Nanobody variants against a PqqD family protein from Lactobacillales

Target sequence: MFELLLDTEFLTFSDQAVLVKEGYIFEINETGEEIIRMIIKGNDIDDIKLYLFEKFNVVDKHELDNDVDNFVEFLLKNELARRVL

Starting nanobody (VHH) sequence: EVQLVESGGGLVQPGGSLRLSCVGSGRIDGIDSMGWYRQAPGQEPEFLARIDEDGDIDYADSVKGRFTISRDLAKSTVYLQMDYLKPEDTAVYYCNADFSKYMISAWGQGTQVTVSS

This is the structural model for those sequences.
Amino acid sequence: MFELLLDTEFLTFSDQAVLVKEGYIFEINETGEEIIRMIIKGNDIDDIKLYLFEKFNVVDKHELDNDVDNFVEFLLKNELARRVL
Amino acid sequence: EVQLVESGGGLVQPGGSLRLSCVGSGRIDGIDSMGWYRQAPGQEPEFLARIDEDGDIDYADSVKGRFTISRDLAKSTVYLQMDYLKPEDTAVYYCNADFSKYMISAWGQGTQVTVSS
């Protein structure tokens, strides 16, 4: 499971979602926004992948799973999120 | 910790020139394009120019012929040469890097450009 770090802020405007860390702005797309919202609600990565598979009527589940893994990897490596129990 | 830092902004008279720089640091692998935007008070952000990893360039019509984007192939640096500046070019100028693999783009904190007598 994952959580946003305390100093990572999630903001939304009209059609745009962002993460803010130490004054730096990271713009995320609609899929990334859904992942962030599910992380905040306490869902694990398997729940996130299943939800997105259904929501976006995805044809290639392997590609979706890889995209989710890559997004979470970016969050961890840039200290936007951390692993939790 | 991706960080983009803009520099080169300042006060310039109409008709003058400025060169903006944007230096990327931290985890910058996976950038597939970099570009420039600006925002004046009370306005929506405006796209100006973008250069991708293949060297393909796109300009907004409003700045075509006056602004030139370029990059330093040896560094994670992109430049915006701004010529024939007008008072209407007054804004905060932002650098942006797109990480399509990660569904994220990163923004710099901006540099002020003021074109005034």

The site combined a target strand, Y24 to I28, with a helical face carrying N70, F71, F74, K77 and N78. In the starting binder, S105 in CDR3 and framework W107 made backbone hydrogen bonds to that strand. Binder F99 and K101 to I104 lay against the helix, and R27 in CDR1 reached target K77. Residues are numbered sequentially along each chain, not by an antibody scheme.

All structures and outcomes here were computed, and none was measured in a laboratory. Each variant was built on and compared with the working design, the best one up to that point.

1. With M103N, predicted affinity for the target decreased. M103 in CDR3 had rested against target N29, T31, D67 and F71, and the variant could not be placed reliably. A short polar amide may have suited this partly nonpolar spot poorly. The starting sequence remained the working design.

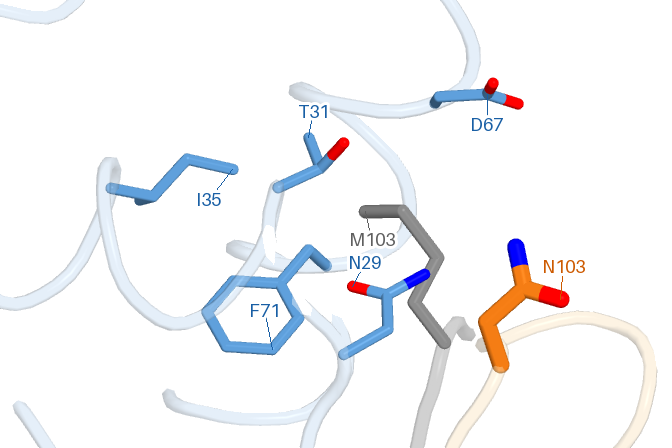
M103N near target N29, T31, D67 and F71, with the old side chain gray, the new one orange and target residues blue. Dashes in these pictures mark polar contacts in a single prediction; the text counts only contacts that most of the models share.

2. Per the model, I104L + A106P probably impaired recognition severely, and the pair was dropped. Binder I104 had nestled among target F26, I28, F71 and F74, with A106 against F26. No dependable pose emerged. Proline could have distorted the strand pairing, or leucine's different branching could have fitted the aromatic cluster badly.

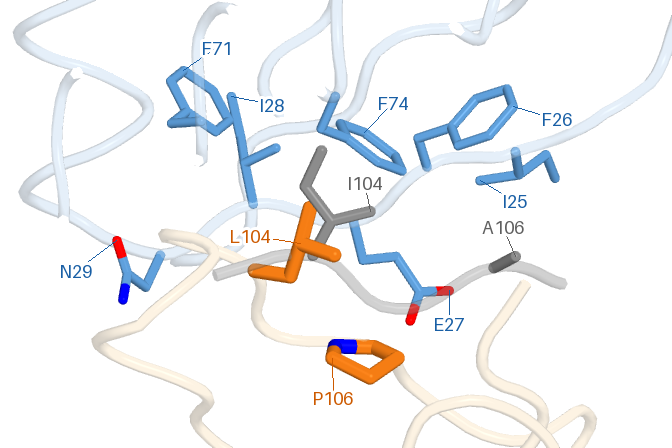
I104L + A106P beside target F26, I28, F71 and F74.

3. After M103G + S105R + A106L, the binder was predicted to bind far more tightly. G103 exchanged methionine's packing for a backbone-to-backbone hydrogen bond with target N29. R105 kept the backbone bond to target E27 and lay against that residue in place of serine's additional hydrogen bond. L106 still met target F26, while binder I104 lost target I28. Glycine's flexibility may have extended the strand pairing, arginine may have complemented the nearby acid, and leucine offered more nonpolar surface, but their contributions were not separated. This became the working design.

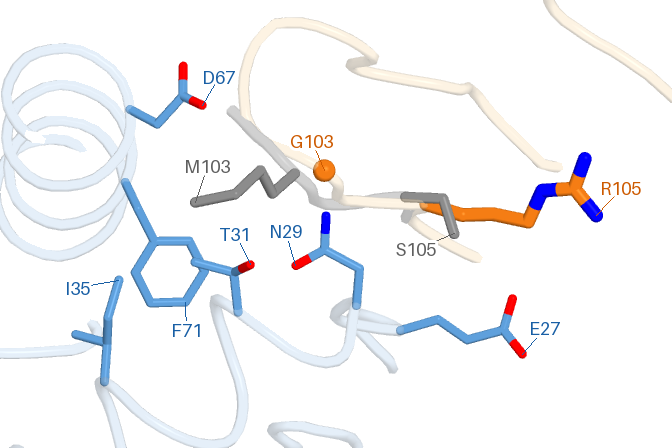
M103G + S105R with target E27, N29, D67 and F71.

4. With G103D + I104V, affinity was expected to fall, and the variant was set aside. D103 touched and hydrogen-bonded to target N29, but glycine's backbone-to-backbone bond was gone. V104 retained isoleucine's partners, target F26, F71 and F74. The altered bonding made position 103 the likelier cause.

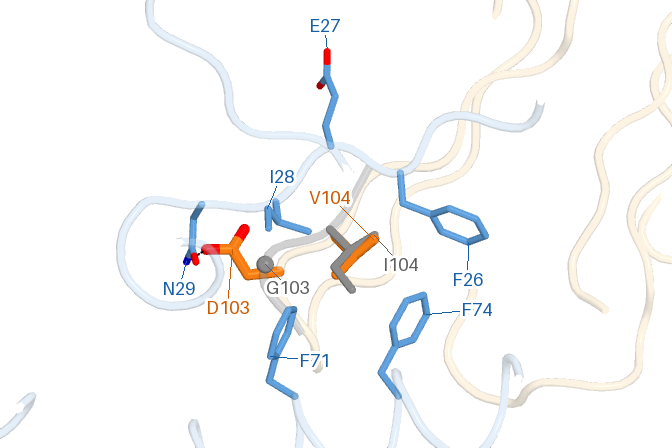
G103D + I104V with target F26, N29, F71 and F74.

5. In the model, I104Y + R105K + L106M greatly weakened recognition, so none was kept. The original residues had engaged the target's phenylalanine cluster, E27 and F26, respectively, and the variant's placement was uncertain. Lysine and methionine were fairly conservative replacements, which cast suspicion on the bulky tyrosine.

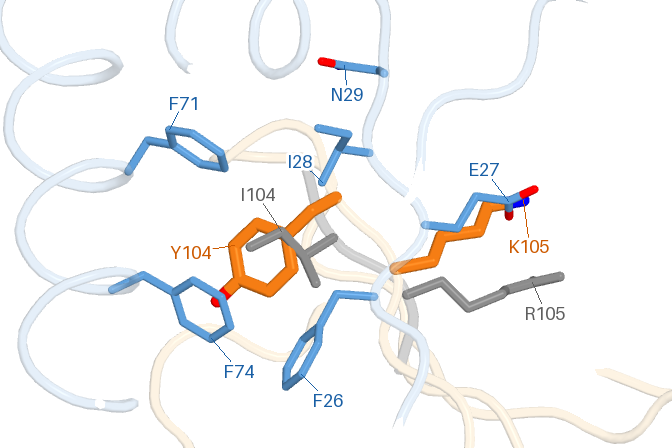
I104Y + R105K near target F26, E27, F71 and F74.

6. After E53D + I104V, modelled binding was tighter, and both edits entered the working design. Position 53 in CDR2 had no persistent target contact with either side chain. V104 sat against target F26, F71 and F74, just as isoleucine had, so the contacts did not explain the gain. Valine's presence here did suggest that G103D had been the liability in variant 4.

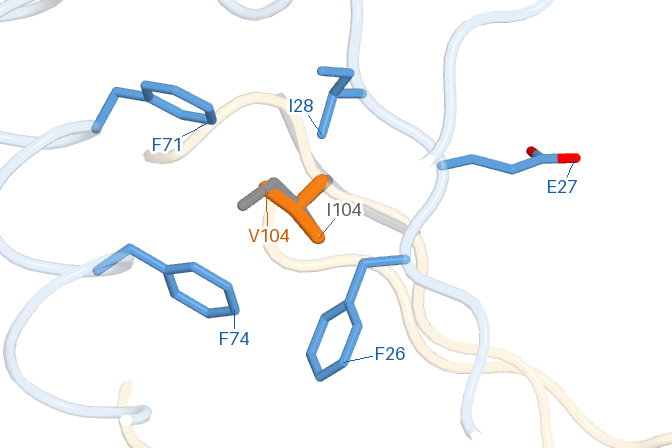
I104V among target F26, F71 and F74.

7. With F99R + V104R, computed affinity dropped sharply, and the working design stood. Binder F99 had leaned on target F74, and V104 on F26, F71 and F74. The model found no trustworthy arrangement for the variant. Placing long, charged side chains against these nonpolar rings probably carried a heavy cost in lost hydration.

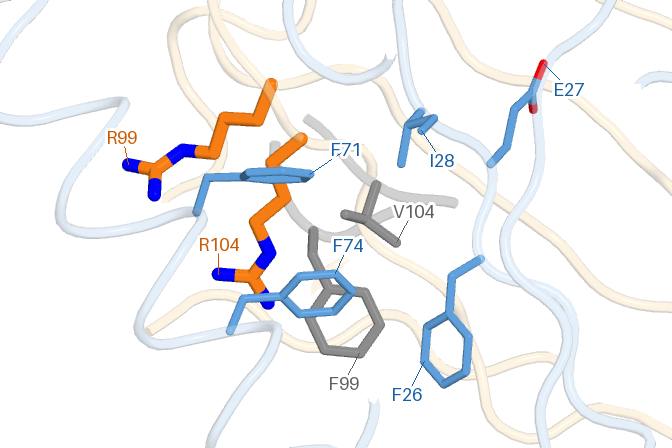
F99R + V104R near target F26, F71 and F74.

8. Per the model, R27N + F99I + Y102G probably damaged recognition badly, and the set was discarded. R27 had lain along target K77 and hydrogen-bonded to its backbone, whereas N27 only grazed it. I99 still reached target F74, but G102 lost tyrosine's hold on target N70 and F74. Binder K101 also left N70, although V104 gained target I28. Reduced coverage of the helix was a plausible cause.

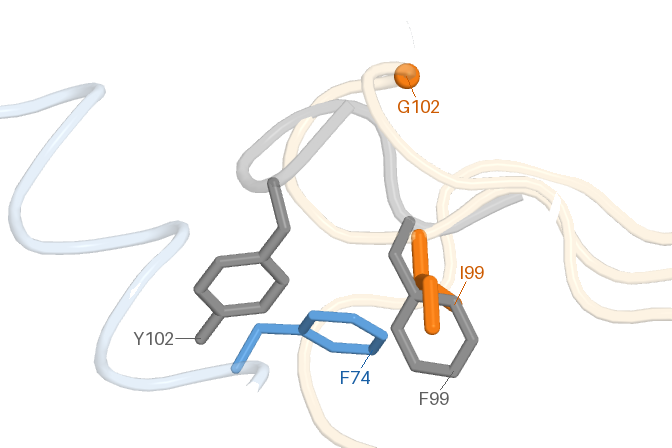
F99I + Y102G beside target F74, with the old binder overlaid on the new pose.

9. After V104Y + L106F, the binder was expected to bind much more loosely, and neither edit was retained. V104 and L106 had shared target F26, with V104 also meeting F71 and F74. The new contacts could not be established. Added rings may have crowded this patch, in line with the tyrosine in variant 5.

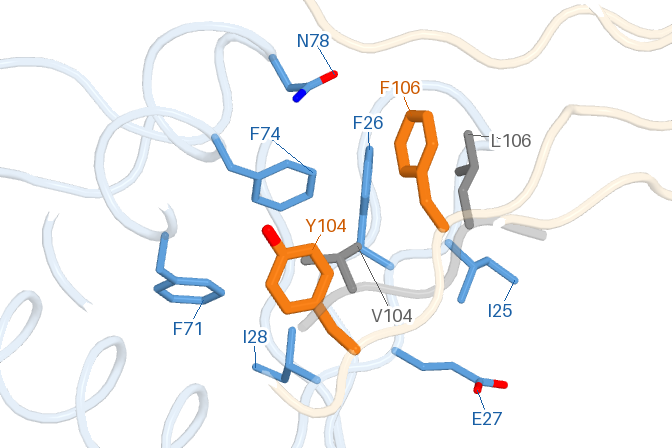
V104Y + L106F with target F26, F71, F74 and N78.

10. With V104A, predicted affinity fell steeply, so valine stayed. Alanine still touched target F74 but no longer reached F26 or F71. This single edit isolated position 104: valine's methyl branches apparently filled the space between the target's strand and helix, which alanine was too short to span.

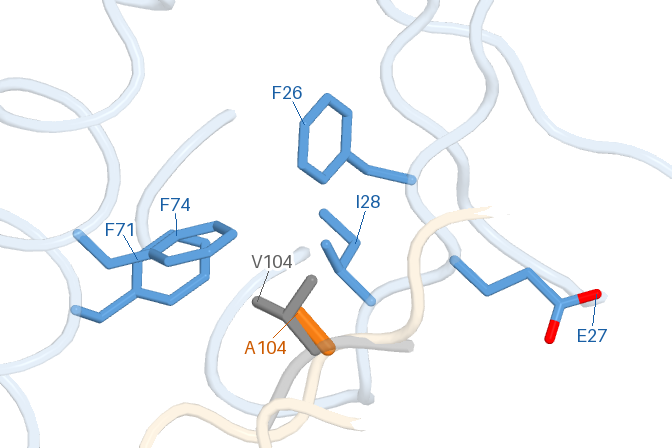
V104A among target F26, F71 and F74.

11. In the model, D29F + F99E + Y102F strongly impaired recognition, and the variant was dropped. Binder D29 in CDR1 had formed a salt bridge with target K77, F99 had met target F74, and Y102 had covered N70 and F74. No credible pose was obtained. Removing the salt bridge, setting an acid against a ring and deleting tyrosine's hydroxyl were all possible costs.

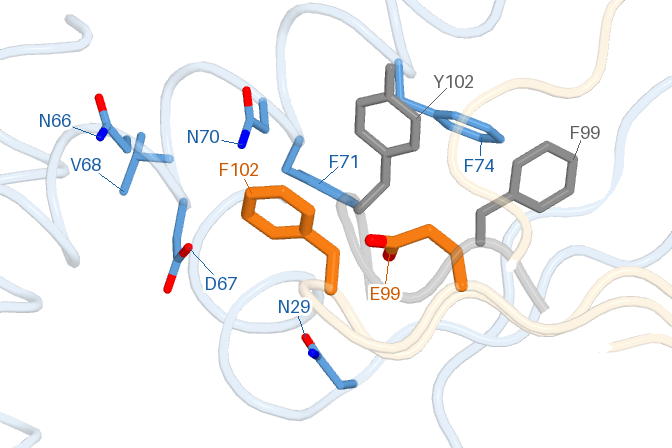
F99E + Y102F near target N70, F71 and F74, with the variant overlaid on the earlier pose.

12. After V104L + R105S + L106Y, modelled binding was far looser, leaving the working design unchanged. This stretch had held target E27 and the phenylalanine cluster, and its new position was unresolved. Leucine at 104 had also accompanied a large loss in variant 2, suggesting a shape mismatch, though it was never tried alone.

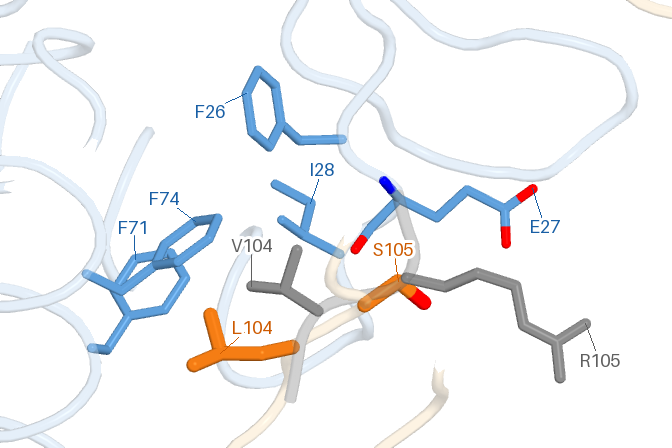
V104L + R105S with target F26, E27, F71 and F74.

13. With F99L + G103N + V104F, expected affinity decreased greatly, and nothing was carried forward. F99 and V104 had contacted the target's aromatic patch while G103 bonded to the backbone of target N29. The variant had no well-defined placement. Phenylalanine may have overfilled the space at 104, and asparagine may have disfavored glycine's backbone geometry.

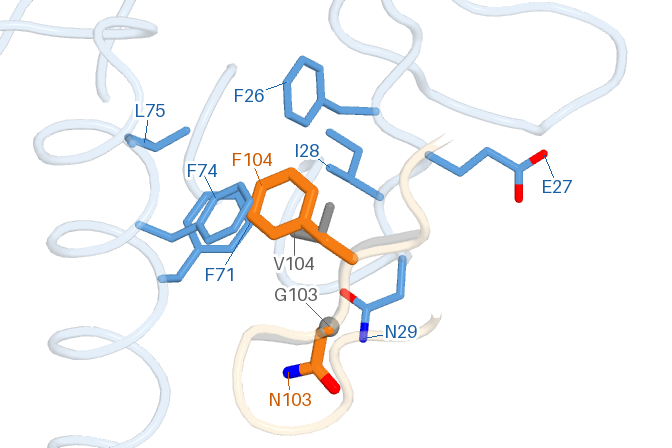
G103N + V104F near target F26, N29, F71 and F74.

14. Per the model, R27K + F99M + G103P probably made recognition much poorer, and the edits were rejected. The replaced residues had engaged target K77, F74 and N29, respectively. Although no reliable structure resulted, proline lacks an amide hydrogen and restricts the backbone, so it could have disrupted the pairing with N29.

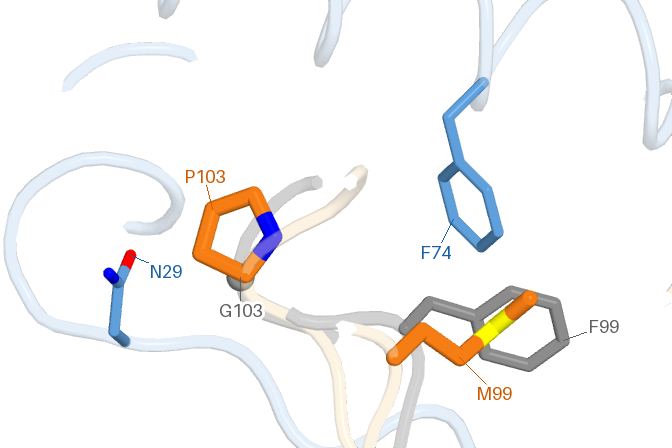
F99M + G103P beside target N29 and F74.

15. After D54G, the binder was predicted to bind about as before. Neither aspartate nor glycine at this CDR2 position made lasting contact with the target, which probably explained the indifference. The working design kept D54.

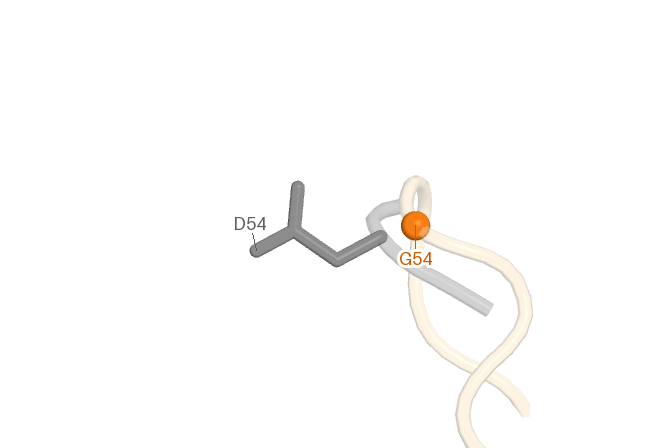
D54G, with no target residue close enough to be drawn.

16. With F99S + R105K, computed affinity declined, and the pair was not adopted. S99 lost the contact with target F74, while K105 preserved arginine's backbone bond and packing with target E27. Binder V2 also came away from target F26. The lost nonpolar contacts seemed a likelier explanation than the exchange of one basic residue for another.

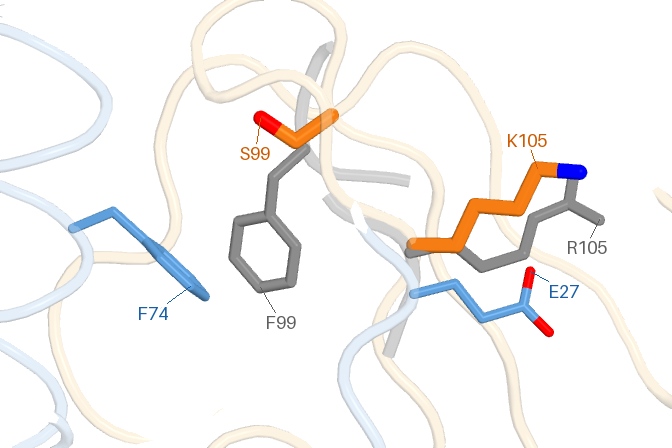
F99S + R105K with target E27 and F74.

17. In the model, R27N enhanced recognition, and it joined the working design. Asparagine gave up arginine's packing against target K77, kept the hydrogen bond to its backbone and added one to target N78. Binder E1 also settled against N78. A compact, neutral amide may have suited this polar helix end better than a long cation beside a lysine. The result implied that the loss in variant 8 depended on F99I, Y102G or both.

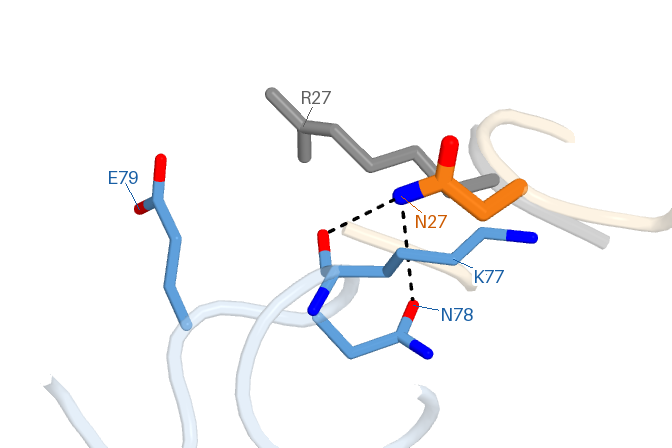
R27N beside target K77, N78 and E79.

18. After Y102E + L106Y, predicted binding was looser, and the working design was retained. E102 kept target N70 and F74 and added F71, while Y106 kept target F26 and added Y24. Binder Q109 gained a hydrogen bond to the backbone of target G23. However, binder V2, Q3 and K101 lost their packing against target N78, Y24 and N70, respectively. Those losses, or a carboxylate pressed against aromatic rings, may have outweighed the new contacts.

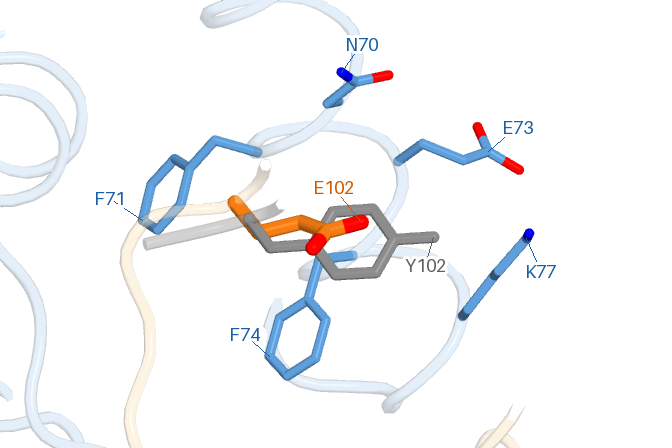
Y102E near target N70, F71, E73 and F74.

The best design overall was variant 17, carrying R27N + E53D + M103G + I104V + S105R + A106L. Its interface was modelled with confidence, and it was predicted to bind far better than the start.

Final sequence: EVQLVESGGGLVQPGGSLRLSCVGSGNIDGIDSMGWYRQAPGQEPEFLARIDDDGDIDYADSVKGRFTISRDLAKSTVYLQMDYLKPEDTAVYYCNADFSKYGVRLWGQGTQVTVSS

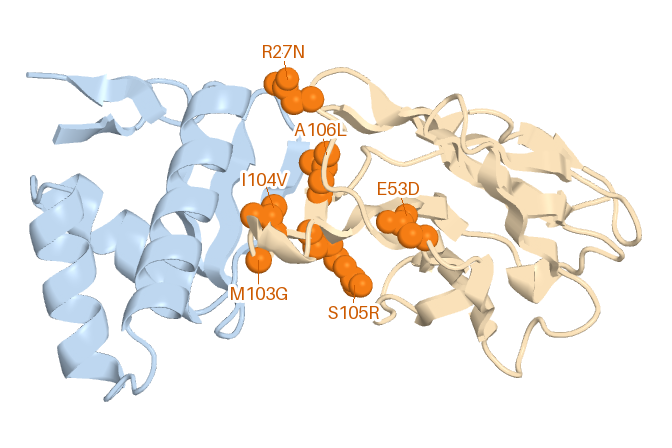
The whole final complex, with the target pale blue, the binder pale orange and side chains that differ from the start as orange spheres.

The predictions favored a binder that paired its backbone with the target's strand while covering the neighboring aromatic patch. Binder G103, R105 and W107 supplied the pairing, to target N29, E27 and I25. Glycine at 103, a basic residue at 105 and leucine at 106 against target F26 were favored as a group. Position 104 called for a compact, beta-branched hydrophobic residue, valine or isoleucine, among target F26, F71 and F74. Along the helix, the favored binder kept aromatic F99 and Y102 against target F74 and offered a small amide at 27 to target K77 and N78.

The predictions argued most directly against shrinking binder position 104 to alanine. On the less certain evidence of combined edits, they also disfavored leucine, aromatics or arginine at 104, proline or aromatics at 106, polar side chains or proline at 103, and small or charged residues at 99 and 102.